The target is a dinitrogenase iron-molybdenum cofactor biosynthesis domain-containing protein from Paenibacillaceae.

Target sequence: MKVAFATDDGSRVNAHFGQSPMFAVYNVTKNGGELVELRKLPAVLNQDEAGKIDCRLTAVEDCTLIFIMQIGASAAARVTRRRIMPVKVPFGSPIDEQVKRLVEMLQGKPPMWLAKVLRAEEEDTVKGEEADGTIG

Starting minibinder sequence: QEHYFLAFMIQNAELFDFYMSTKNKKFEKKFEKFLALLLSSGEDGEFEPSEEAKKLFKELKEEEEKLLKEQ

Here is the predicted structure of the unmutated complex.
């Protein structure tokens, strides 16, 4: 599953959702986490609050979880409506520790909706490989 | 040792699972309002439920129970 981390340094969760200069996006499975991308956002000087939220929603639209230190009520409602779950953590929480905790949770008894996301992604990977290898 | 919100989600996994699968728009909007209030509250990294958030949480649990009996 893809997991976004609101960050200004690529290492710690230290940004508000609506003001984050970038998101570090990891692919997290029961086997571990891997950094996929650093998604940098444009400066917020020329955007109103709705535009800043829209820009960041687009930046994380393919993610399942979004780690932030703070999020406004409007942004939280809009992210949740897209079935993307914001996870609030203390300022400066190390990303690698959050990834490790996520992997441990997935290896234990994760919420069923997260288990379903992982199963669906595994099925899409298998189907994609079969489609590439199967002419039919 | 656990994250504040992550621990809350795990402790209430049935409610979150129901939200993710339900097509009841009234429940969906109430849940989204509840999370908006919860996550926007408190200091950085923490949440501090308002009286409104506590009320919504209680209502959501009751409504989930009723809707599950109808299924």
């Amino acid at each position: 599953m893809k997991v976004a981390f609101a960050t200004d340094d690529g290492s710690r969760v230290n940004a508000h959702f609506g003001q984050s200069p970038m998101f570090a996006v990891y692919n997290v499975t029961k086997n571990g986490g891997e950094l996929v991308e650093l998604r940098k956002l444009p400066a917020v000087l020329n955007q109103d609050e709705a535009g800043k939220i829209d820009c960041r929603l687009t930046a994380v639209e393919d993610c399942t979880l979004i780690f932030i230190m703070q999020i406004g009520a409007s942004a939280a409602a809009r992210v949740t409506r897209r079935r993307i779950m914001p996870v609030k953590v203390p300022f400066g929480s190390p990303i690698d520790e959050q990834v490790k905790r996520l992997v441990e949770m997935l290896q234990g008894k994760p919420p069923m909706w997260l288990a379903k996301v992982l199963r669906a992604e595994e099925e899409d990977t298998v189907k994609g490989e079969e489609a590439d290898g199967t002419i039919g | 040792q656990e994250h504040y919100f992550l621990a809350f989600m795990i402790q209430n996994a049935e409610l979150f699972d129901f939200y993710m699968s339900t097509k009841n728009k009234k429940f969906e909007k109430k849940f989204e309002k509840f999370l908006a209030l919860l996550l926007s509250s408190g200091e950085d990294g923490e949440f501090e439920p308002s009286e409104e958030a506590k009320k919504l949480f209680k209502e959501l649990k009751e409504e989930e129970e009723k809707l599950l009996k109808e299924q």

Every structure and binding effect described here is computed rather than measured.

Does the L35M+D44N variant retain less affinity for the target than the starting design?

Prediction: No, it holds more. In the binder's second helix, L35 touches target T80 and M85; flexible methionine keeps T80 and trades M85 for P86. In the following loop, D44 only grazes the target, whereas N44 forms a backbone-to-backbone hydrogen bond with target F91. Either mutation could be responsible, and both carry forward.

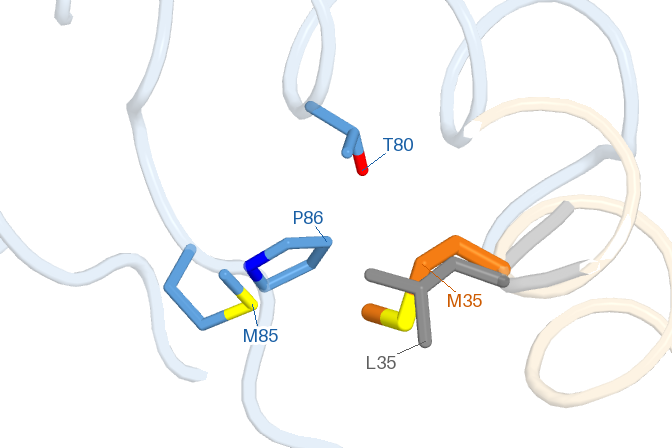
L35M beside target T80, M85 and P86, with the old side chain gray, the new one orange and target residues blue. Only one of the repeated predictions is pictured each time, with dashes for its possible hydrogen bonds; the discussion ignores those that don't recur across predictions.

Is the D17S+E43M variant a weaker or stronger partner than the best design so far?

Prediction: Weaker, it appears. In the binder's first helix, D17 hydrogen-bonds to the backbone of target M112 and W113. Serine keeps only the W113 bond, perhaps because one short hydroxyl cannot replace a carboxylate. Binder loop position 43 makes little contact either way.

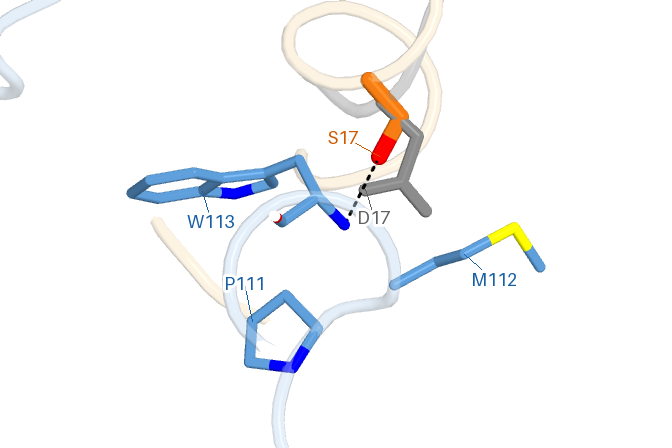
D17S beside target P111, M112 and W113.

How about F5Q+E32S+L39Q: good idea or bad idea for binding?

Prediction: Bad idea; binding drops. In the first helix, F5 lies against target P86 and V87, but glutamine shifts to K88. In the second, S32 exchanges target T80 and R81 for A77, while Q39 keeps leucine's contacts and adds others, including a hydrogen bond to the target P86 backbone. Placing polar amides against nonpolar surface may cost more than that bond repays.

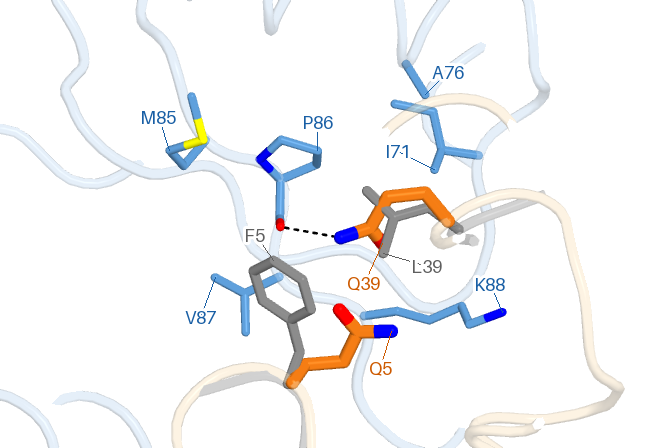
L39Q and F5Q among target I71, A76, P86, V87 and K88.

Is Y19Q+G45L likely to be harmful to binding?

Prediction: Yes, likely harmful. The first helix's Y19 rests against target T80 and R83 and hydrogen-bonds to both. Glutamine keeps only a bond from its backbone to R83, suggesting that tyrosine's ring and reach matter. Binder loop position 45 also loses its backbone bond to target M69.

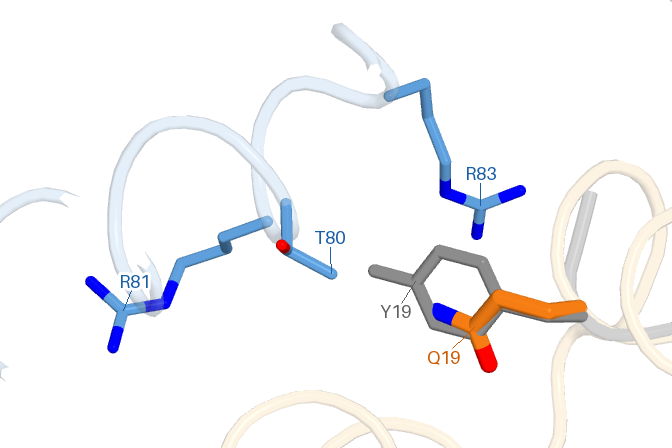
Y19Q beside target T80, R81 and R83.

How would you rate M9Q+D17N: helps, hurts, or neutral?

Prediction: Hurts. The first helix's M9 skims a hydrophobic patch around target M85 and W113; glutamine turns to V87 and K88, bonding to the K88 backbone. Binder N17, like serine before it, keeps the bond to target W113 but loses the one to M112, which may contribute to the decline.

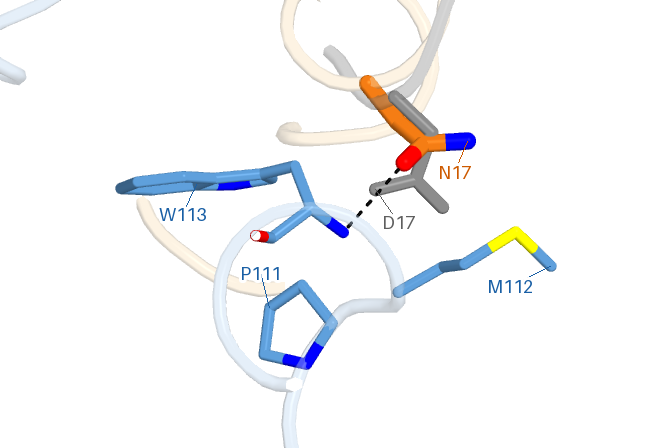
D17N beside target P111, M112 and W113.

Does the F16M+M20E variant retain less affinity than the best design so far?

Prediction: Yes, it retains far less. In the first helix, M16 keeps phenylalanine's contact with target M85 and adds W113. Binder M20 spans target R83 and W113, whereas glutamate forms a salt bridge with R83 and leaves W113. A charge beside this hydrophobic patch, the missing phenyl ring, or both could outweigh the new bridge.

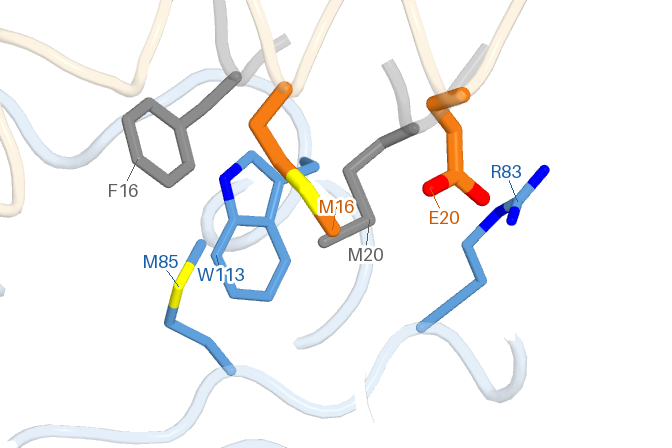
M20E and F16M beside target R83, M85 and W113.

Is the F5Y+G42H variant a weaker or stronger partner for the target?

Prediction: Much weaker, it appears. With a hydroxyl added, the binder's ring at position 5 moves from target P86 and V87 to K88, V89 and P90, hinting that its original site disfavors polar groups. In the binder loop, H42 loses glycine's backbone bond to target Q70, possibly because histidine allows fewer backbone shapes.

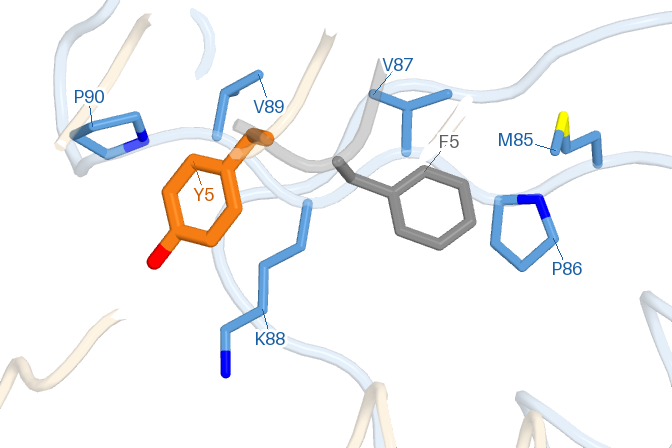
F5Y along target residues M85 through P90.

Now Y19M+M20Q+E32R: good idea or bad idea for binding?

Prediction: Bad idea; binding falls. Binder M19 loses tyrosine's side-chain hydrogen bonds and its contact with target T80. Binder Q20 still reaches target R83 and W113, but is more polar than methionine. Arginine at binder position 32 brings a positive charge close to target R81, where repulsion is plausible.

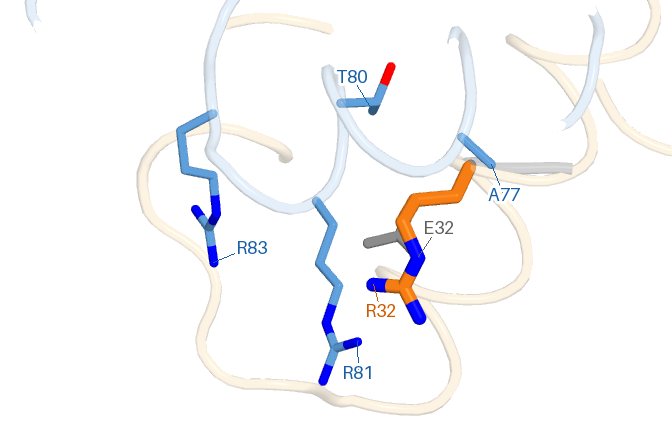
E32R beside target A77, T80, R81 and R83.

Is F5M+E28Q+A36G likely to harm binding?

Prediction: No, likely beneficial. Binder M5 leaves target P86 but keeps a nonpolar contact with V87. In the second helix, Q28 gives up a salt bridge to target R83, and G36 only brushes target A73, where alanine rested. These losses do not explain the gain, though binder Y19 and M20 now settle against target M85, which may help. All three mutations carry forward, joining L35M+D44N in the best design so far.

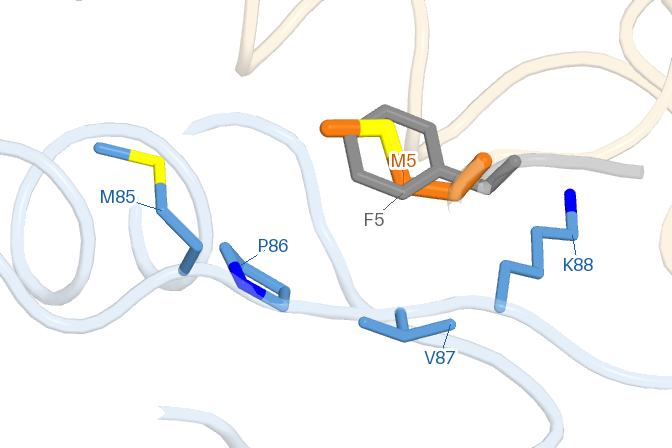
F5M beside target M85, P86, V87 and K88.

How does Y4T+L6M rate: helps, hurts, or neutral?

Prediction: Neutral. Binder position 4, in the opening loop, has no lasting target contact with either side chain. In the first helix, M6 meets target L102 and M105 just as leucine does, apparently an even hydrophobic exchange. Neither mutation is kept.

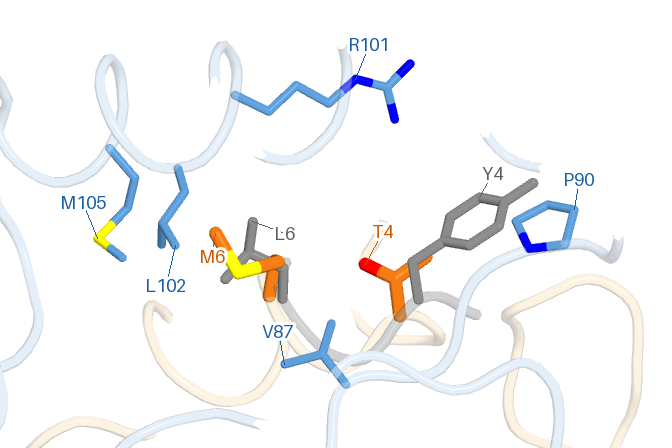
L6M and Y4T with target V87, P90, R101, L102 and M105.

Does the F16Y+L39A variant retain less affinity than the best design so far?

Prediction: Yes, it retains less. Binder Y16 keeps target M85 and adds W113, but brings a hydroxyl into largely nonpolar surroundings. Binder A39 keeps its backbone bond to target K88 while losing leucine's contacts with A76 and P86. Either change could be costly.

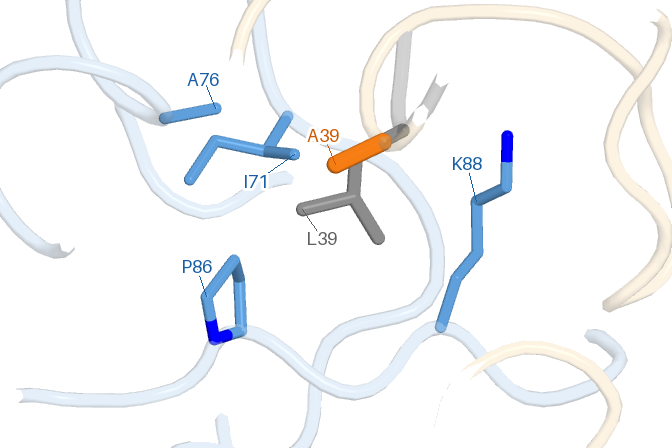
L39A beside target I71, A76, P86 and K88.

Is the E32D+L39A variant a weaker or stronger partner for the target?

Prediction: Apparently neither. The binder's shorter D32 still touches target R81 but loses T80 and the salt bridges to R81 and R83. Binder A39 loses target A76 yet keeps P86, which binder M35 now also reaches, perhaps compensating. The pair is not kept.

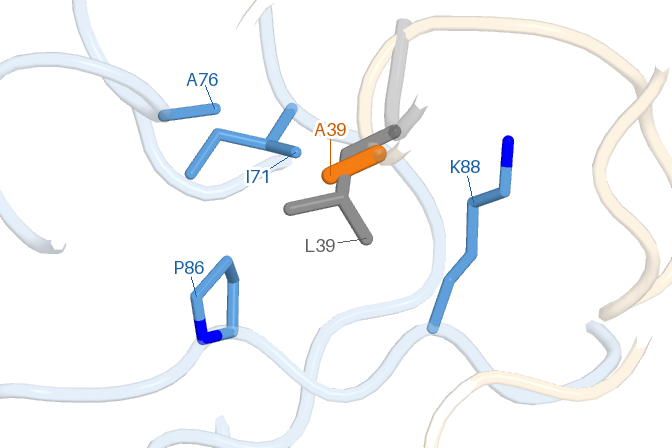
L39A with target I71, A76, P86 and K88.

What about L6M+F16Y: good idea or bad idea for binding?

Prediction: Bad idea; binding drops. Binder M6 keeps target M105 but loses L102. Binder Y16 again adds target W113, while neighboring D17 loses its bonds to the target backbone. Since L6M is tolerated alongside Y4T, suspicion falls on the tyrosine.

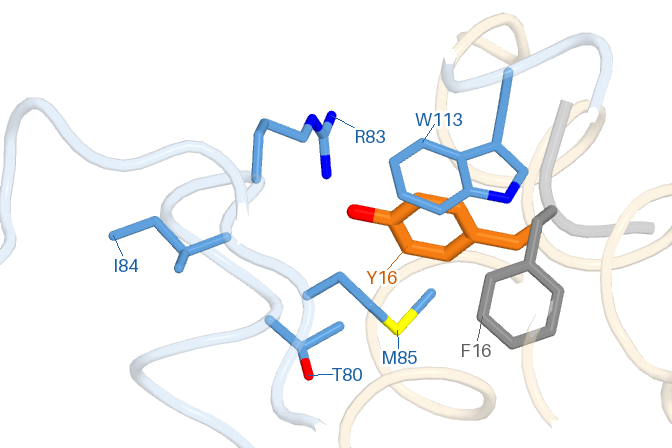
F16Y beside target T80, R83, I84, M85 and W113.

Is M5Q+F16Y likely to be harmful to binding?

Prediction: Yes, likely harmful. Binder Q5 lets go of target V87 and finds no stable replacement. Although binder Y16 touches target M85 and W113, binder Y19 and M20 both lose M85. Added polarity at either mutated site may unsettle the hydrophobic fit.

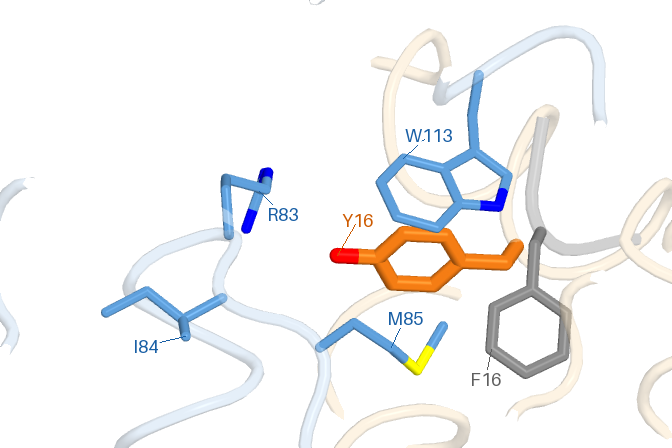
F16Y beside target R83, I84, M85 and W113.

How would you rate L6M+I10L+L39A: helps, hurts, or neutral?

Prediction: Hurts, and by a lot. In the first helix, M6 trades target M105 for F67 while keeping L102, and L10 adds target P111 to isoleucine's M105 contact. Binder A39 nearly disengages, losing even its backbone bond to target K88. Disturbing both helices together may explain why mutations tolerated elsewhere fare poorly here, though I10L could itself be costly.

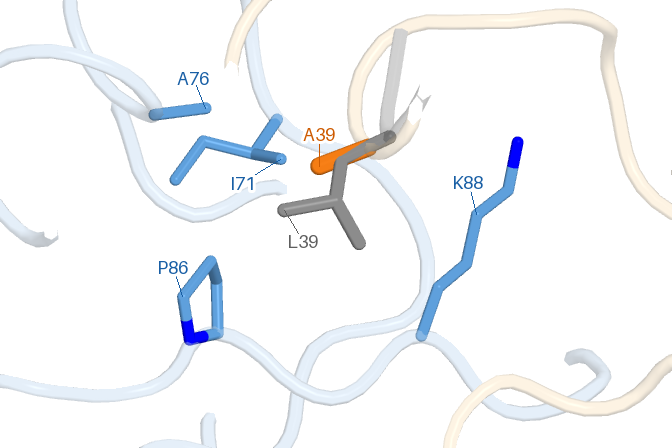
L39A near target I71, A76, P86 and K88.

Does the E32D+L39A+P49V variant retain less affinity than the best design so far?

Prediction: No, it retains about the same. As with E32D+L39A, the salt bridges disappear while binder M35 and A39 both meet target P86. Binder loop position 49 makes no consistent contact as proline or valine, which fits its apparent indifference. These mutations are not kept.

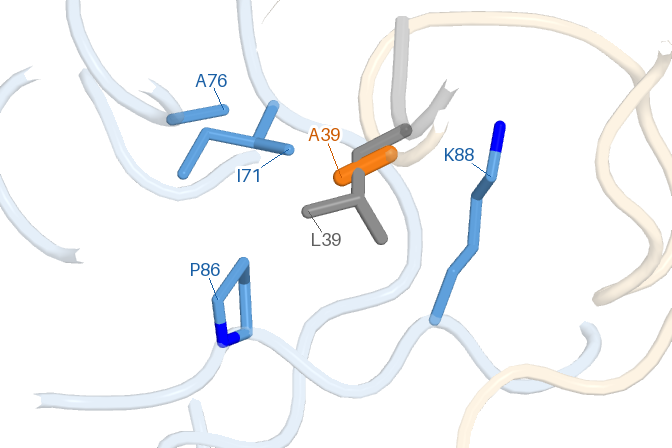
L39A alongside target I71, A76, P86 and K88.

Is the A13L+Q28E variant a weaker or stronger partner for the target?

Prediction: Weaker, it appears. The first helix's A13 touches target P111; leucine also reaches M85, while binder Y19 and M20 lose their hold on that residue. The bulkier side chain may crowd its neighbors out. Binder E28 restores the salt bridge to target R83 without rescuing the design.

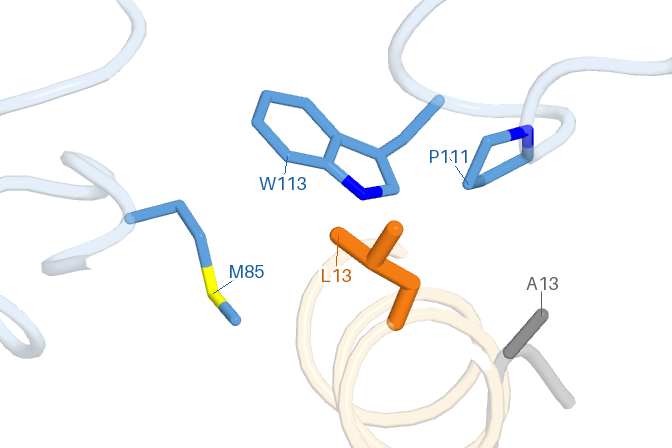
A13L beside target M85, P111 and W113, with the old binder laid onto the new pose.

The best design overall carries F5M+E28Q+L35M+A36G+D44N. It is predicted to bind better than the start, with a confidently modelled interface.

Final sequence: QEHYMLAFMIQNAELFDFYMSTKNKKFQKKFEKFMGLLLSSGENGEFEPSEEAKKLFKELKEEEEKLLKEQ

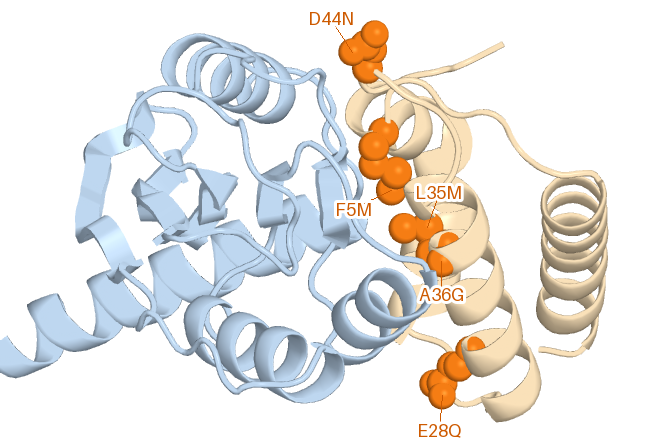
The final complex, with the target pale blue, the binder pale orange and side chains that differ from the start as orange spheres.

What, then, does this target want from a binder? The predictions favor a hydrophobic face on the first helix: M5 against target V87, L6 and I10 around target M105, a small A13 at target P111, and M9, F16 and M20 around target M85. They also favor aspartate at binder position 17, bonding to the backbone of target M112 and W113, and tyrosine at 19, bonding to target T80 and R83.

On the second helix, F31 and M35 cover target T80, L39 meets target A76 and P86, and S40 lies against target G72 and A73. The binder backbone at 39, 41 and 42 holds target K88. An acidic residue at binder position 32 suits the nearby target arginines, although its salt bridges appear dispensable, and alanine at 39 is tolerated only in some combinations.

Because every design combines mutations, individual verdicts remain inferences. Still, the predictions favor avoiding polar replacements at binder positions 5, 9 and 20, tyrosine at 16, bulk at 13, positive charge at 32, and the loss of D17, Y19 or the loop glycines 42 and 45. Preserving the hydrophobic fit appears to count for more than adding a salt bridge.